# Side-chain preferences of a minibinder against a Tox-MPTase4 domain-containing protein

The surface covered by the binder was largely helical, combining aromatic and aliphatic side chains with a polar stretch rich in lysine and arginine. It belonged to a Tox-MPTase4 domain-containing protein from Chryseobacterium sp. FH2, and the 93-residue starting minibinder engaged it mainly through helix 1. All structures were computed, so every effect on binding is a prediction, not a measurement.

Target sequence: MFLRDDATELTIQHEMWHIDDFKKLGFTEYHNTPNWQLEELVWERVWKQKHRWTQEEILESYKYYLTECRKQGGIPKLVEELEKTIK

Starting binder sequence: MSLEMAKRMLLVQIESAIDVYVEDGGKKPKKAKSIAREIYERVAQFSRKHKDSEFKKETKKLIRKELKDDKKMGNALLDLVDKVFEEYRKANQ

The predicted pose of the binder on its target:
């Protein structure tokens, strides 16, 4: 995800979390990590901090993560609270 | 989390799987998105959507109804729904 003219606060935070992960993992490990796993790390932070975001922002972030994960052959992690709410 | 939000998140999972599948070989992303929205609306009419098996069943029923004249896309979407719900089941076991 790149910063664009219409960037929102969540979009900017999303890229900052990628930068944090790059700093933590370092160049080699970051480049060896599948992109869908890097997006998963960001999605987990969005969900952990869901009180900061609107429902629409959360849903857009979730769809982005799921789409990248599925495109790349990954297995998306589902939200445990979702299962409990529906059951 | 509210039941409404939970249903919206499940709908997003279905839309995502449909979008990716259509991009890989499908030609009508608008139709797939329209079907997903109709499925959401019809399922939201049921006050007792407490189990994913009931949601999955209604989703498949609507796909069969709406795409009865397009067996290739209908079967592909039915397979995608099964895959998405199986991924959901595995992730929650």

Each round made one or more substitutions in the running best, which at first was the starting binder.

## Helix 4 and the middle of helix 1

Round 1 introduced E87H in helix 4, where the glutamate had only grazed target L78. The predicted consequence for complex formation was a loss, and the starting design stayed. The histidine lay against target E83 and I86, but the binder shifted and its A6 left target T85. The new packing may not have made up for that displacement.

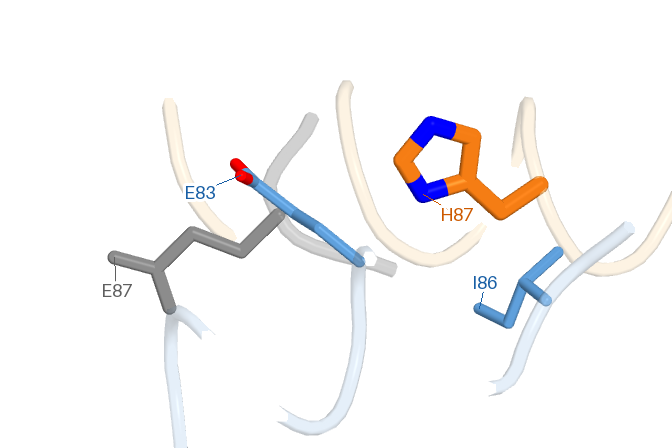
E87H (old side chain gray, new orange) with target E83 and I86 (blue), the old binder laid onto the new pose. Each close-up shows one of several predicted models, with close polar atoms joined by dashes; the text goes by what most predictions agree on, which may be fewer bonds.

Round 2 tested S16N in helix 1. The serine had hydrogen-bonded to target T67, including its backbone, and to target R70. Predicted binding was sharply down, and S16 was kept. The variant could not be placed on the target with confidence. A longer amide probably could not reproduce the bonding geometry of the small hydroxyl.

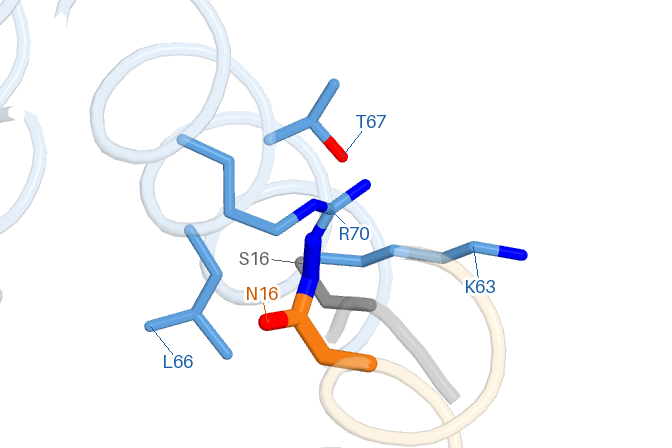
S16N with target K63, L66, T67 and R70.

Round 3 made A91R at a helix 4 position with no consistent target contact. It appeared strongly beneficial to modelled binding and was carried forward. The arginine made no lasting contact either, but the binder repositioned, bringing helix 2 into play. Binder E38 formed a salt bridge with target R70, binder K49 met target K87, and binder H50 hydrogen-bonded to the backbone of target T85, while binder Q13 left target L78. The benefit was presumably indirect, and the contacts did not reveal how arginine produced the shift.

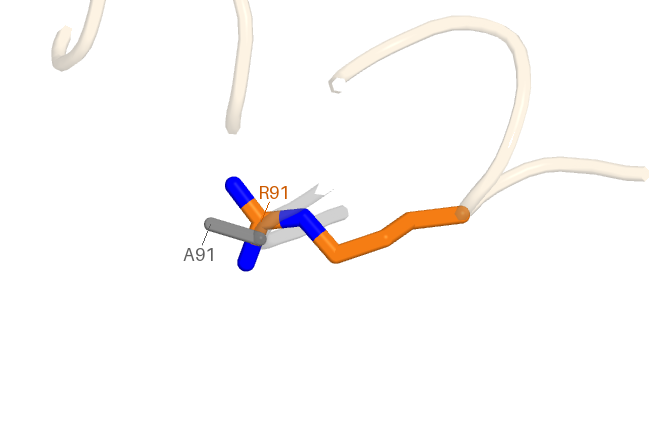
A91R, with the old binder laid onto the new pose and no target residue close enough to draw.

Round 4 placed V12F in helix 1, where the valine had nestled among target L59, Y62 and K63. Compared with the running best, it was predicted to reduce affinity greatly and was discarded. No reliable bound arrangement emerged, suggesting that a site suited to a compact branched side chain had no room for a phenyl ring.

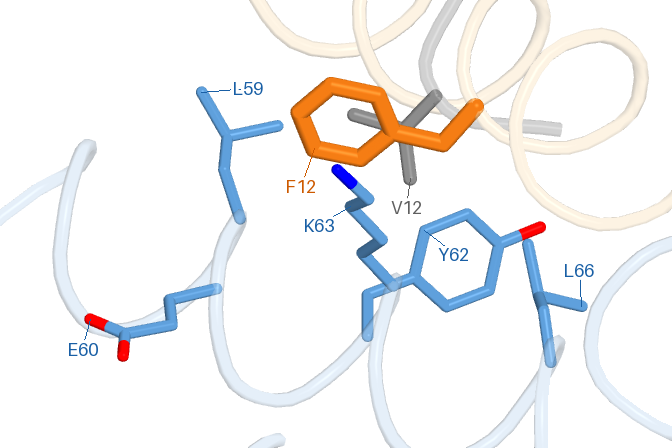
V12F with target L59, E60, Y62, K63 and L66.

## Positions near the target's C-terminal end

Round 5 combined Q45Y+F46M in helix 2, where both original residues had brushed target I86. The computed consequence for complex formation was a large loss, and neither was retained. Neither new side chain held a target contact. Binder A6 also lost target T85, binder L10 lost target I86, and the bridge from binder E38 to target R70 broke. The pair may have disturbed how helices 1 and 2 sat together, though their separate effects were unresolved.

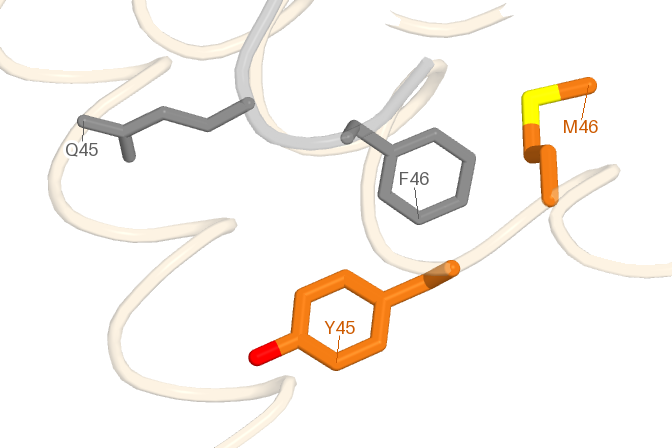
Q45Y+F46M, with the old binder laid onto the new pose and no target residue near enough to show.

Round 6 tested A6Y early in helix 1, where the alanine had rested on target T85. Modelled binding fell steeply, so alanine stayed. The tyrosine reached target V79 instead, and the binder moved: its M1 lost target E81 and L82, and its M9 lost target L82. The bulky ring likely pried this end of the helix away from its partners.

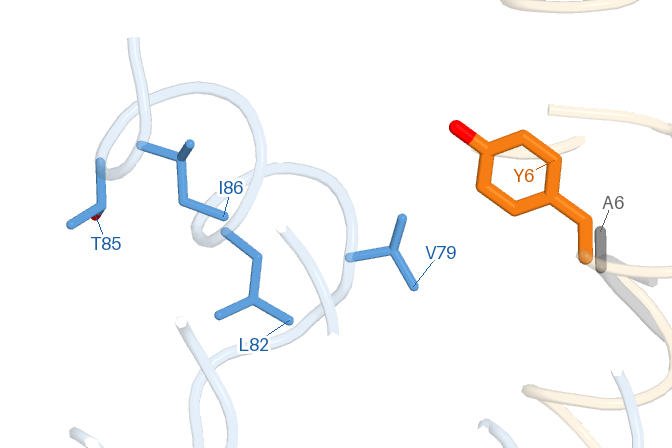
A6Y with target V79, L82, T85 and I86.

## The hydrogen-bonding site and the flanking helices

Round 7 made S16G, replacing the serine that lay against target L66 and hydrogen-bonded to target T67 and R70. It appeared highly detrimental to predicted binding and was dropped. The binder's placement became uncertain. Glycine has no hydroxyl and tends to destabilize helices; together with S16N, this suggested that the site needed both small size and hydrogen-bonding ability.

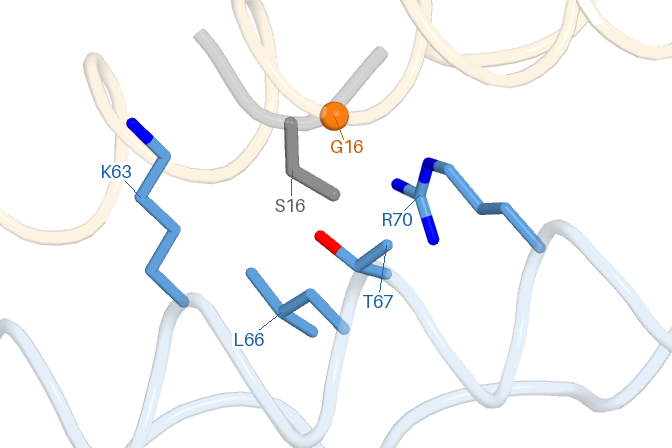
S16G with target K63, L66, T67 and R70.

Round 8 introduced Y88F in helix 4. The tyrosine had touched target L82 and E83 in the starting design but had no persistent contact in the running best. The substitution was predicted to enhance affinity and was adopted. The phenylalanine likewise had no stable target partner, so contacts did not explain the gain. Removing the hydroxyl may have suited packing within the binder.

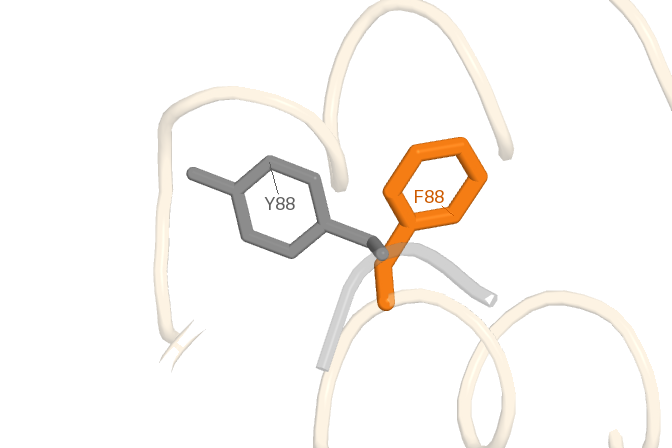
Y88F, with no target residue close enough to draw.

Round 9 tested R42M in helix 2, where the arginine had formed a salt bridge with target E83. It made essentially no difference to computed complex formation, and the running best was unchanged. The methionine only skimmed target R70. Binder H50 gained packing and a hydrogen bond to the backbone at target I86, whereas binder L10, Q13 and S16 lost contacts with target L82, R70 and L66, respectively. These changes may have roughly cancelled.

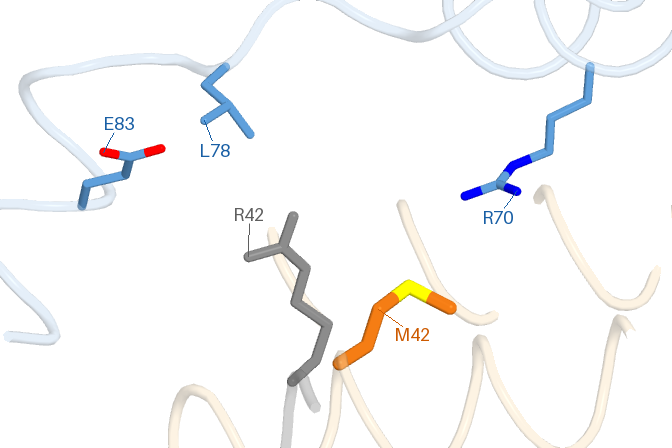
R42M with target R70, L78 and E83.

## The start of helix 1 and the face of helix 2

Round 10 placed A6E at the alanine resting on target T85. Predicted binding was far down, and the substitution was set aside. The glutamate found no steady partner. Binder M1 lost its contacts with target E81 and binder M9 lost target V79, although binder Q13 regained target L78. Extra length was a plausible cause, perhaps compounded by placing a charge near hydrophobic and acidic target residues.

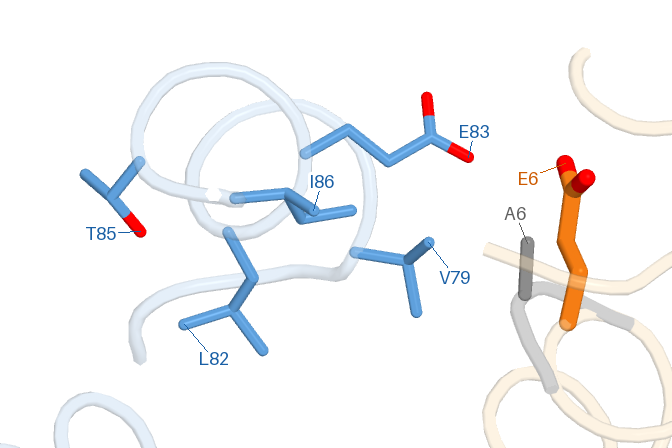
A6E with target V79, L82, E83, T85 and I86.

Round 11 made E38Q in helix 2, at the glutamate paired with target R70. It appeared very harmful to modelled binding, and E38 remained. The glutamine did not engage the target. Also lost were the backbone hydrogen bond from binder M1 to target E81, the packing of binder L10 on target I86, and the bridge from binder R42 to target E83. Since glutamine is nearly the same size as glutamate, the negative charge was probably what mattered.

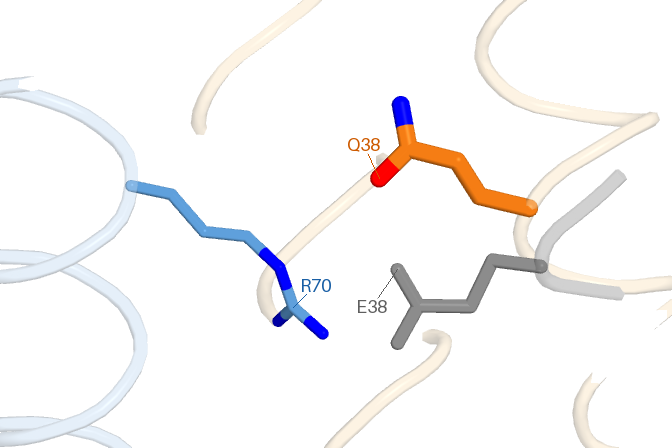
E38Q with target R70.

Round 12 combined M5Y+A6H in helix 1. The methionine had lain across target Q55, I58 and L59, and the alanine against target T85. Relative to the running best, the pair was predicted to reduce affinity substantially and was not kept. The tyrosine retained target Q55 and L59 but not I58, and the histidine scarcely reached target E80. The binder shifted, its M1 leaving target W47 and E81. Crowding by the rings was a reasonable explanation, but neither substitution could be blamed alone.

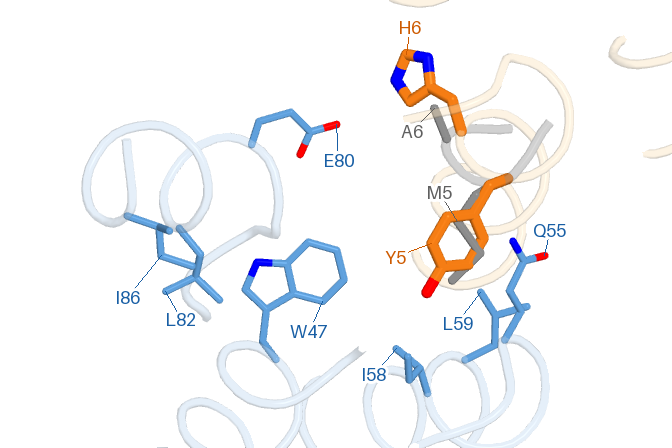
M5Y+A6H with target W47, Q55, I58, L59, E80, L82 and I86.

Round 13 tested A6V, adding two methyl groups to the side chain facing target T85. The expected effect on complex formation was a large loss, so alanine was retained. The valine touched both target L82 and T85, while binder R42 lost its bridge to target E83. These modest changes did not readily explain so large an effect. Valine's branching may have fitted poorly in a tight space or weakened the helix.

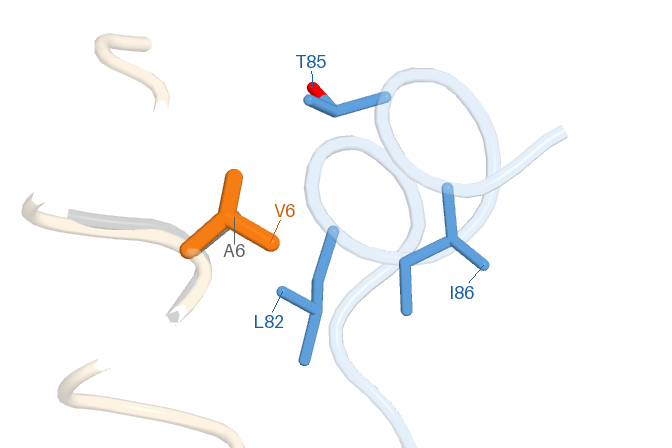
A6V with target L82, T85 and I86.

Round 14 paired Y40F+R42M in helix 2. The tyrosine had made no regular target contact, and the arginine had bridged to target E83. The pair appeared beneficial to predicted binding and became the running best. Binder F40 still lacked a steady target contact, but M42 now settled against target L78 and I86, hydrophobic partners suited to methionine. Binder Q13 gained a hydrogen bond to target R70, binder I35 packed against that arginine, and binder K49 bonded to the backbone of target K84; binder L10 lost target L82. Because R42M alone had been neutral in the same background, Y40F seemed to supply the difference, either by itself or by helping to position the methionine.

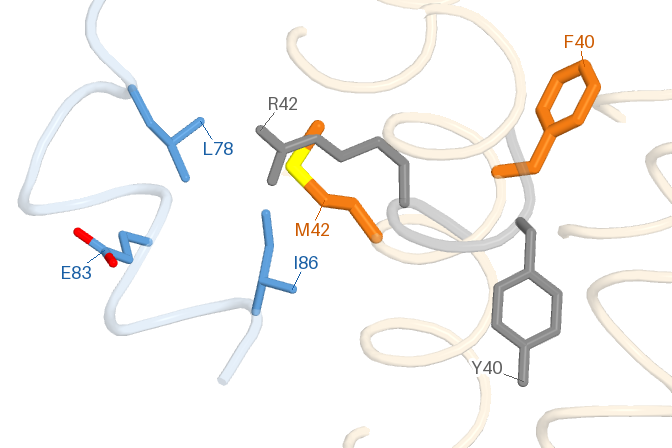
Y40F+R42M with target L78, E83 and I86.

## The far end of helix 1

Round 15 introduced E23D, where the glutamate had lain along target K71 and formed a salt bridge with it. Computed binding dropped markedly, and E23 was kept. The aspartate held no target contact, and helix 2 loosened as well: binder M42, Q45 and H50 lost contacts with target L78, I86 and T85, respectively. With charge unchanged, the side chain was probably one methylene too short to reach the lysine.

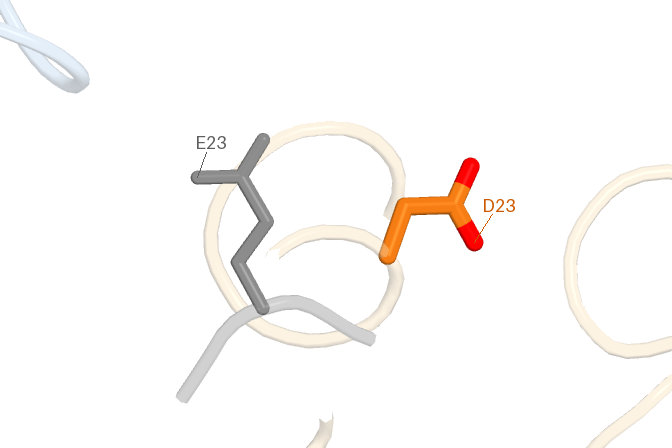
E23D, with the old binder laid onto the new pose and no target residue within drawing range.

Round 16 made V20T at a valine that had leaned on target R70. Compared with the running best, it was predicted to leave affinity about the same, and it was not adopted. The threonine touched target R70 and K71. Binder L10 gained target L82 and binder Q45 gained target K87, while binder M9 lost target L82 and binder Q13 lost its hydrogen bond to target R70. Threonine's similar shape likely let it stand in for valine beside these charged residues.

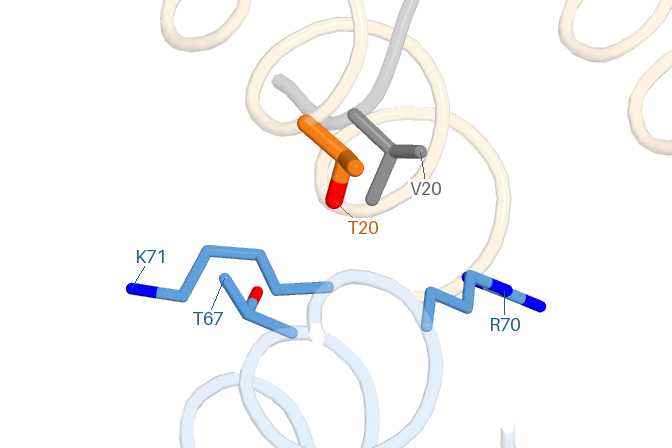
V20T with target T67, R70 and K71.

## The whole interface

The best design overall carried Y40F+R42M+Y88F+A91R. It was predicted to bind far better than the starting design, and its interface was modelled with confidence.

Final binder sequence: MSLEMAKRMLLVQIESAIDVYVEDGGKKPKKAKSIAREIFEMVAQFSRKHKDSEFKKETKKLIRKELKDDKKMGNALLDLVDKVFEEFRKRNQ

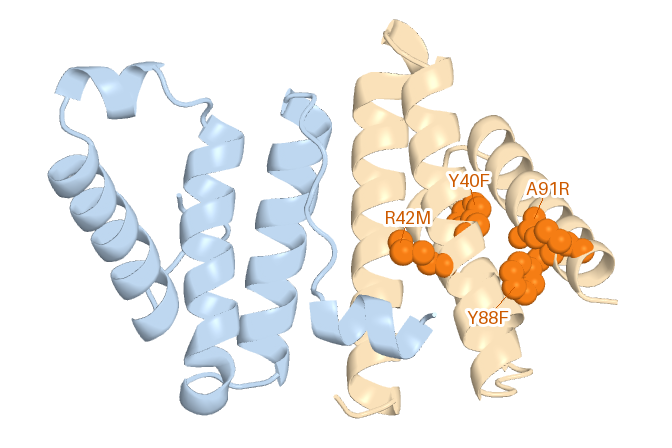
The final complex, with the target pale blue, the binder pale orange and the side chains that differ from the start as orange spheres.

The predictions favored a binder whose first helix ran from hydrophobic to polar contacts. Binder M1, M5, M9 and a compact V12 covered the patch around target W43, W47, L59, Y62 and L82. Binder Q13 and a small hydroxyl at S16 supplied hydrogen bonds around target Y62, T67 and R70. Acidic side chains met the target's basic stretch: binder E15 and D19 paired with target K63, and a full-length glutamate at binder position 23 reached target K71. Glutamate was also favored at binder position 38 when tested, although its bridge to target R70 was not among the final contacts.

On helix 2, the favored design set M42 against target L78 and I86 and used K49 and H50 to hydrogen-bond to the target's C-terminal backbone. Away from direct contact, the predictions preferred binder R91, F88 and, alongside M42, F40, while binder position 20 tolerated valine or threonine. They argued against enlarging binder A6, placing a phenyl ring at position 12, replacing S16, shortening E23 or neutralizing E38, and against E87H and Q45Y+F46M.